Recognition of the ribonuclease P protein component by a nanobody

A histidine in a loop of the target, the ribonuclease P protein component, met all three complementarity-determining regions (CDRs) of the starting nanobody.

Target sequence: MLPAAHRMRRSDQFGQTVRTGVRTGKSTMVVHMTLNPESHDVPLVGFVVSKAVGNAVTRNLVKRRLRALSRAQLPTFPTGSHVVVRALPQAARSDFGQLELDFAACLRRNQRLLHQ

Starting binder: EVQLVESGGGVVQPGRSLRLSCAASGFEVYWQHMHWVRQAPGKGLEWIGNIFVRGKINYNPSLKSLVTISRDDSTNTLYLQMNSLRAEDTAIYYCARGGGFSPSSGYKYMKFHSWGKGTLVTVSS

Predicted complex (target, then binder):
């Protein structure tokens, strides 16, 4: 379960993260990330699971799994980061292990891109 | 699992220097705001300084001339160099991983998500 304090809620936060952040895509998802190194705020995570992923039951399952993955990786998120996880249609047809591998790979590459 | 392990404490003579280490696991210190704090016997917590993501360092003004914080990303280790030690520097020294602000601490970066067990520094002849 992803704590409420870490949930991205505002549409302007989603927009800025997607528009200005680094991004990495894998078969099941695209992960966007921005970093304000001067911010003291806890990391925020938002999820985008569109109708292309499936019906409401399917979308809720995929979102729940992505929240669980984000919760598990939360200690590795940079201080002051905003993260948006966009599910792709393949996420509905993949098991949790594949989602976990894709998520970890996206996070590692995005952090490398932010490192400079 | 997140762990922070301080080391390098011990008994030192006044006027000497000492370097403390904080080995981190479960996250990379490069990506976190990291802090040093200390607690003298019978006293409250005193913030020493921090290092931000991207390496900006801030010090408690009262300690700035006496301490240096550094970080080695390749060993995932935070350091505190202390010089010209005095008896009042006797304390347990902790490293901490910061996440948020807490008004109740009196310092806006003192609400930490993870702490080490600390390492004791005793300054005495």
């Amino acid at each position: 379960m992803l704590p409420a304090a870490h949930r991205m809620r505002r549409s302007d936060q989603f927009g800025q993260t997607v528009r200005t952040g680094v991004r990495t895509g894998k078969s099941t998802m695209v992960v966007h990330m921005t970093l304000n190194p001067e911010s003291h705020d806890v990391p925020l995570v938002g999820f985008v699971v569109s109708k292309a992923v499936g019906n409401a039951v399917t979308r809720n399952l995929v979102k729940r799994r992505l929240r669980a993955l984000s919760r598990a990786q939360l200690p590795t998120f940079p201080t002051g980061s905003h993260v948006v996880v966009r599910a792709l249609p393949q996420a509905a047809r993949s098991d949790f292990g594949q989602l976990e591998l894709d998520f970890a790979a996206c996070l590692r590459r995005n952090q490398r891109l932010l490192h400079q | 699992e997140v762990q922070l392990v301080e080391s390098g404490g011990g008994v030192v003579q006044p006027g000497r220097s000492l370097r403390l280490s904080c080995a981190a696991s479960g996250f990379e210190v490069y990506w976190q705001h990291m802090h040093w704090v200390r607690q003298a016997p019978g006293k409250g917590l005193e913030w020493i300084g921090n290092i931000f993501v991207r390496g900006k360092i801030n010090y408690n003004p009262s300690l700035k001339s006496l301490v240096t914080i550094s970080r080695d990303d390749s060993t995932n280790t935070l350091y505190l160099q202390m010089n010209s030690l005095r008896a009042e520097d006797t304390a347990i020294y902790y490293c901490a991983r910061g996440g948020g602000f807490s008004p109740s601490s009196g310092y806006k970066y003192m609400k930490f998500h993870s702490w080490g067990k600390g390492t004791l520094v005793t300054v005495s002849s």

Numbering is sequential along each chain, not by an antibody scheme. The histidine, H40, lay in the target's P37–P43 loop, and the site also took in target P75–T79 and a helix bearing Q111, L114 and H115. All structures and effects described here came from computational prediction, not measurement. Replacements always refer to the binder, and each mutant was built on the running best.

1. R54Y replaced a CDR2 arginine that lay against target P37 and hydrogen-bonded to the backbone of target L114. In this mutant, predicted recognition was poorer than in the starting design. No reliable pose emerged, but tyrosine may have been unable to reproduce the backbone bond.

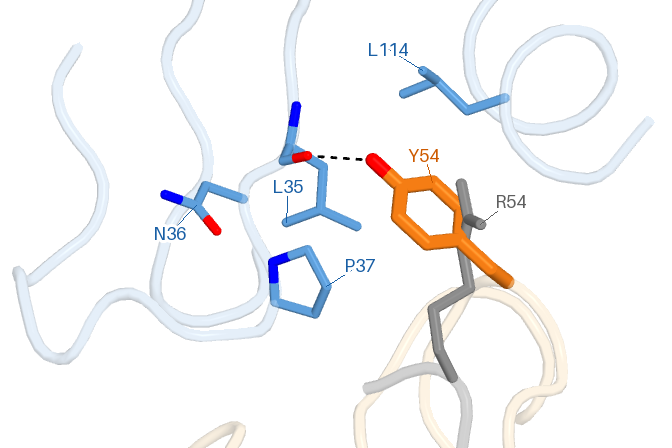
R54Y near target L35, P37 and L114, with the old side chain gray, the new one orange and target residues blue. These views use one predicted model apiece and draw its polar contacts as dashes; the text goes by what most predictions agree on, which may be fewer bonds.

2. Y30W/W31M/K56H altered three contacts. Binder Y30 had rested on target H115, W31 on target L35, P78, Q111, L114 and H115, and K56 had formed a salt bridge with target E38. The expected effect on affinity was strongly detrimental. The binder could not be placed with confidence. Loss of the broad tryptophan ring was a plausible cause, though the replacements were not separated here.

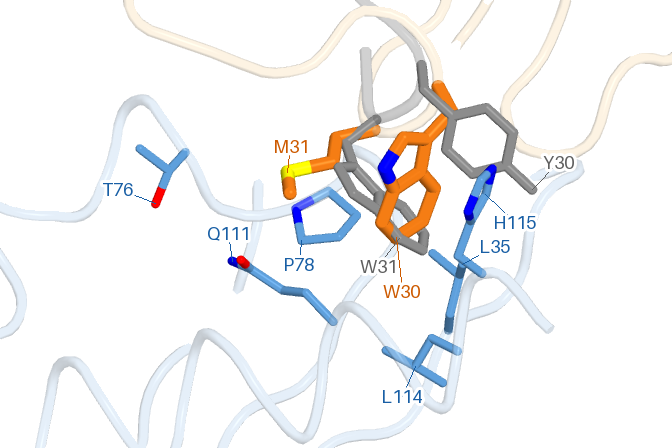
Y30W and W31M beside target P78, Q111, L114 and H115.

3. H33N changed a CDR1 histidine that touched target H40 and T79 and hydrogen-bonded to the backbone of target S39. With H33N in place, the binder was predicted to outperform the running best by a wide margin, and the replacement was kept. Asparagine traded the S39 bond for one to H40 and preserved a bond from its own backbone to T79, while binder F52 gained contact with target S39. A smaller polar residue probably fitted more easily against the loop.

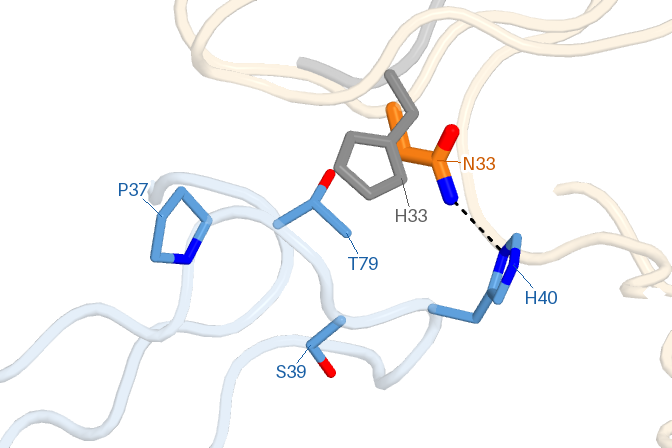
H33N among target S39, H40 and T79.

4. F27Y added a hydroxyl to a CDR1 ring that grazed target P75. Modelled recognition fell below that of the running best. Tyrosine made the same faint contact, and binder W31 regained a contact with target L35 that had lapsed with H33N. Neither observation explained the decline.

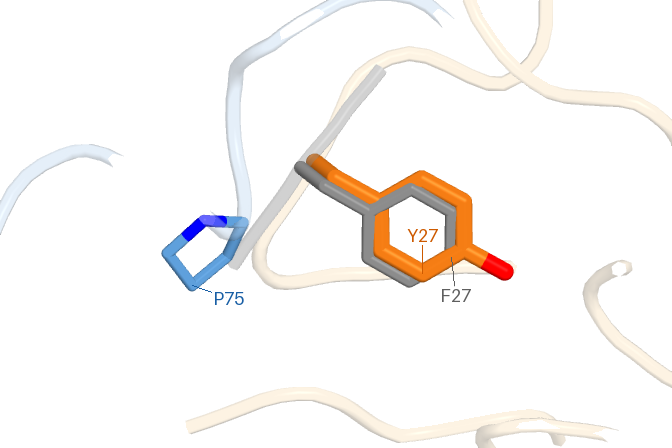
F27Y next to target P75.

5. R54K put another basic residue in place of the arginine that met target P37 and the L114 backbone. No appreciable effect on affinity was expected, and the running best stood. Lysine kept both interactions, suggesting that either long, positively charged hydrogen-bond donor could serve.

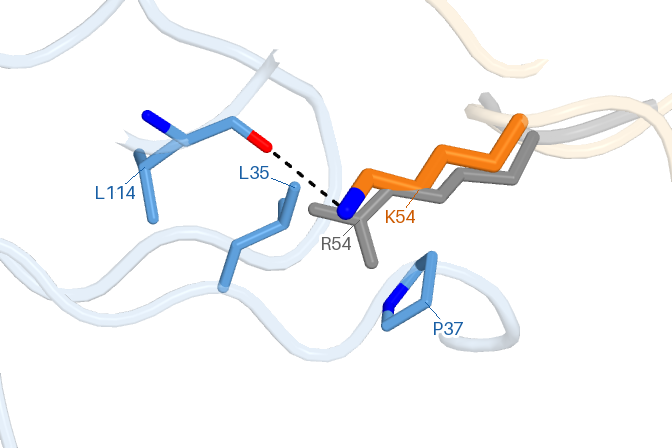
R54K with target L35, P37 and L114.

6. N58Y enlarged a CDR2 residue that had no consistent contact with the target. So modified, the binder roughly matched the running best in the prediction, and the mutant was set aside. Tyrosine brushed target E38, while binder K56 lost its salt bridge to that glutamate. The bridge perhaps contributed little, as is common for ion pairs open to water.

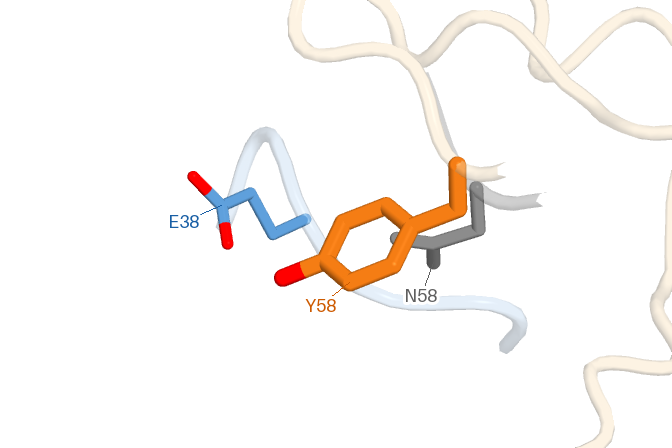
N58Y near target E38.

7. R54K/N58Y/H113Q joined the two preceding replacements to one in CDR3, where H113 leaned on target V42. Predicted recognition improved, and this mutant became the running best. K54 and Q113 preserved their predecessors' contacts, and Y58 skimmed target E38. Since the first two replacements had been neutral singly, either H113Q or the combination could have been responsible, and the contacts did not say which.

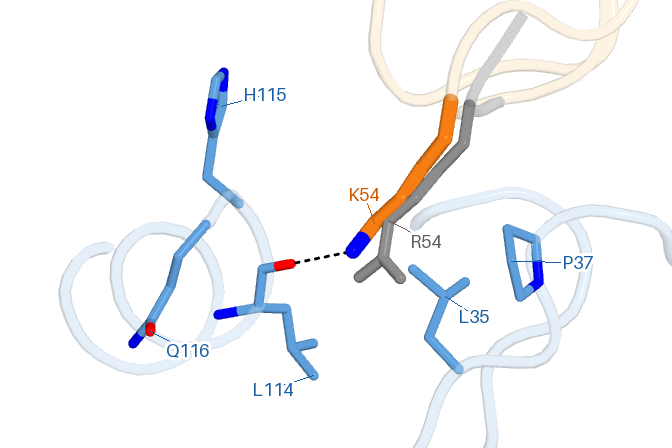
R54K, from the triple mutant, near target P37, L114 and H115.

8. K54L removed the amine from the side chain that touched target P37 and bonded to the L114 backbone. The computed effect on affinity was severely detrimental. Leucine still reached P37, but the L114 bond disappeared, as did a backbone-to-backbone bond between binder V53 and target P37. Carbonyls near the C-terminal end of a helix often welcome a positive donor, which may explain why hydrophobic contact alone fell short.

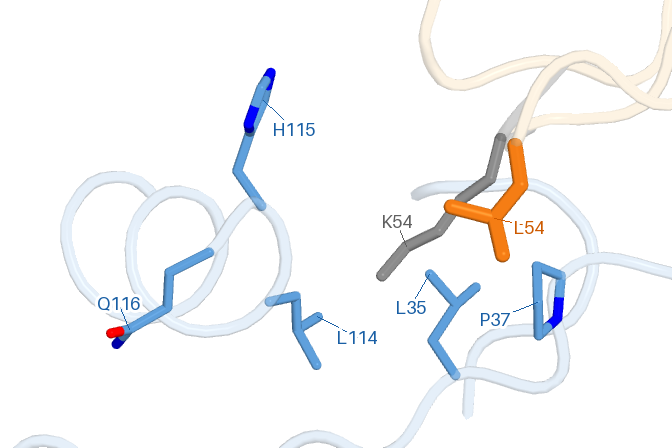
K54L with target P37, L114, H115 and Q116.

9. F101L replaced a CDR3 phenylalanine that lay against target H40 and bonded to it through the binder's backbone. Carrying leucine, the binder was predicted to outperform the running best, and it took over that role. L101 kept the packing without the bond, binder P103 came into contact with H40, and binder N33 gained a bond to the backbone of target S39. The smaller side chain may have let its neighbours settle around the histidine.

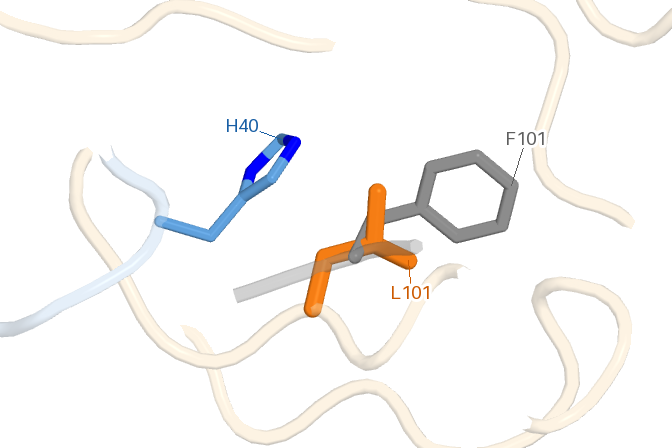
F101L beside target H40.

10. K54M/K56N/R97Q neutralized three basic residues. K54 had engaged target P37 and L114, K56 had rested on target E38, and R97 in CDR3 had only just reached target P75. Predicted recognition was far poorer than in the running best, and no dependable pose was found. Methionine, like leucine, lacked a side-chain donor for L114, but the other replacements or the overall loss of charge could also have mattered.

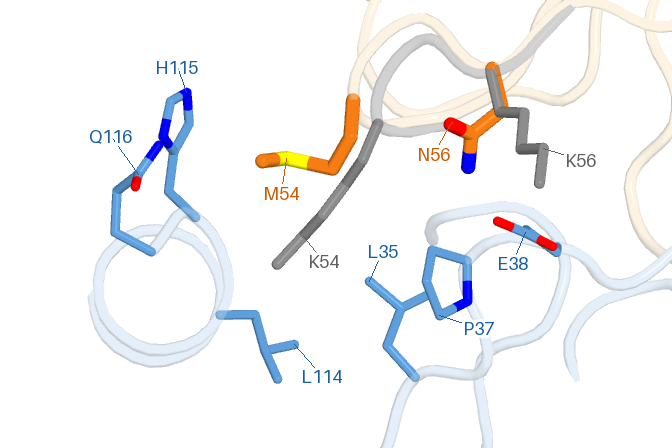
K54M and K56N laid onto the earlier design's pose, near target P37, E38 and L114.

11. Y30H shrank the CDR1 ring that rested on target H115. The expected effect on affinity was detrimental. Histidine made only marginal contact with H115, suggesting that tyrosine's larger surface was needed to cover this part of the helix.

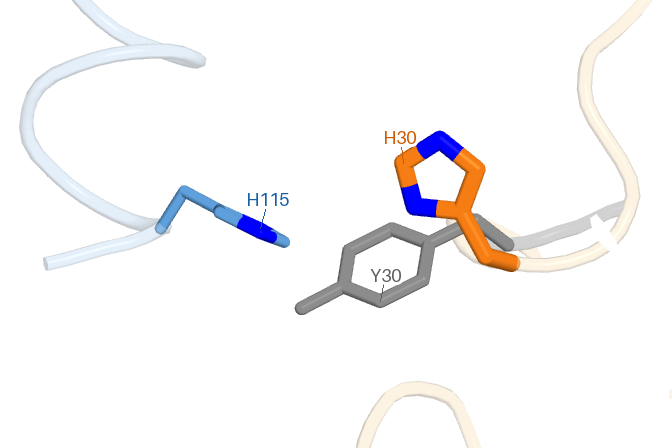
Y30H next to target H115.

12. Y58L exchanged the tyrosine skimming target E38 for an aliphatic residue. In the model, this binder was about level with the running best, so tyrosine stayed. Leucine lightly touched target H40 and binder K56 recovered its salt bridge, while binder N33 lost its bond to H40 and binder F52 its contact with target S39. These shifts were presumably minor or offsetting.

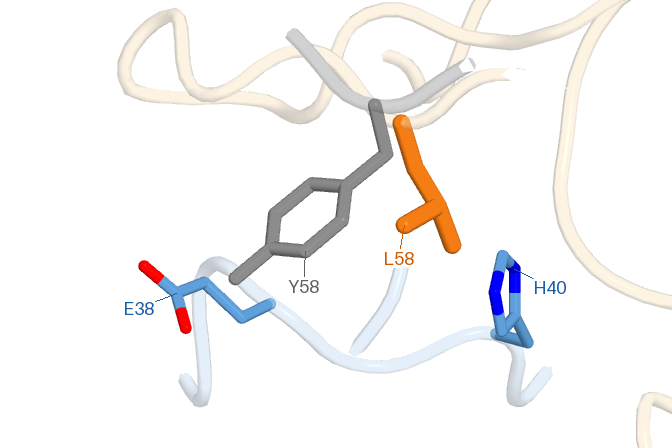
Y58L near target E38 and H40.

13. W31Q replaced the CDR1 tryptophan that spanned target P78, Q111, L114 and H115 and shared a backbone bond with target T79. Modelled recognition was far poorer than in the running best. No trustworthy pose remained. Glutamine, smaller and more polar, probably could not substitute for a flat indole ring bridging loop and helix.

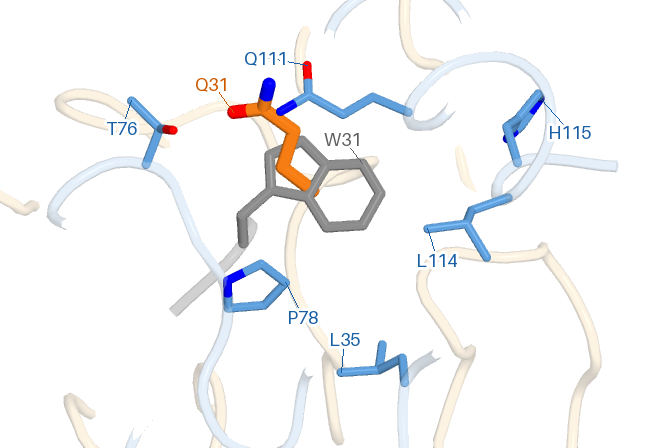
W31Q among target P78, Q111, L114 and H115.

14. G98L introduced a side chain at a CDR3 glycine that scarcely met target T79. The predicted effect on affinity was strongly detrimental. Leucine contacted target H40, but binder G100 lost its backbone bond with that residue, and binder N33 and F52 both lost their hold on target S39. The added bulk likely displaced the target loop or reshaped CDR3.

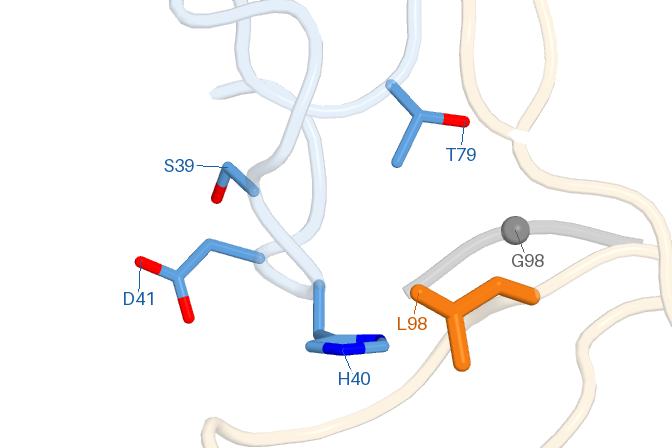
G98L with target S39, H40, D41 and T79.

15. N33S shortened the asparagine that bonded to target S39 and H40 and lay against target T79. With serine in place, the binder was expected to match the running best, and asparagine was retained. Serine kept only the packing and backbone bond to T79. The earlier gain from H33N therefore seemed to owe more to removing the bulky histidine than to asparagine's particular hydrogen bonds.

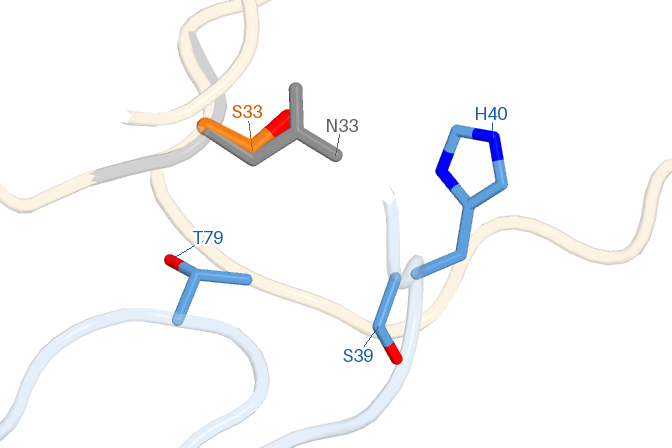
N33S beside target S39, H40 and T79.

The best design overall was mutant 9, which carried H33N/R54K/N58Y/F101L/H113Q. Its interface was modelled with confidence, and its predicted binding ranked far above that of the start.

Final binder: EVQLVESGGGVVQPGRSLRLSCAASGFEVYWQNMHWVRQAPGKGLEWIGNIFVKGKIYYNPSLKSLVTISRDDSTNTLYLQMNSLRAEDTAIYYCARGGGLSPSSGYKYMKFQSWGKGTLVTVSS

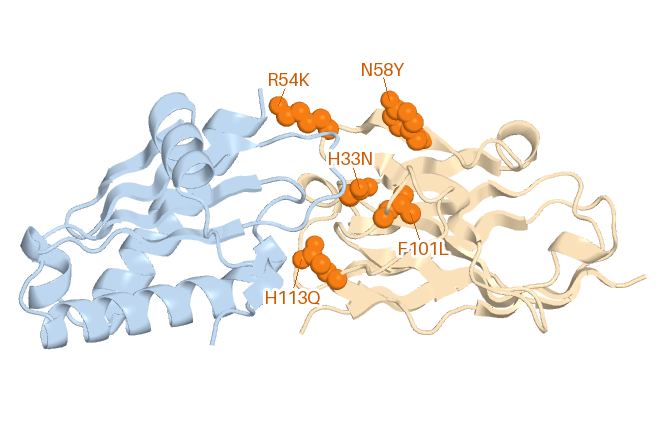
The final complex, with the target pale blue, the binder pale orange and side chains that differ from the start as orange spheres.

The predictions favored a binder that held the target's H40 loop, P75–T79 segment and terminal helix together. In CDR1 this meant tryptophan at 31 to span target P78 and the helix, tyrosine at 30 against target H115, phenylalanine at 27 beside target P75, and a small polar residue at 33. Binder Q32, never varied, supplied hydrogen bonds to target P75, F77 and T79. In CDR2, position 54 called for lysine or arginine to reach the target's L114 backbone, whereas 58 was tolerant. In CDR3, glycine at 98 and leucine at 101 suited the approach to target H40, and glutamine at 113 was supported only in combination. The changes predicted to be worth avoiding were added bulk at 33 or 98, a hydroxyl on the ring at 27, smaller side chains at 30 or 31, and an uncharged residue at 54.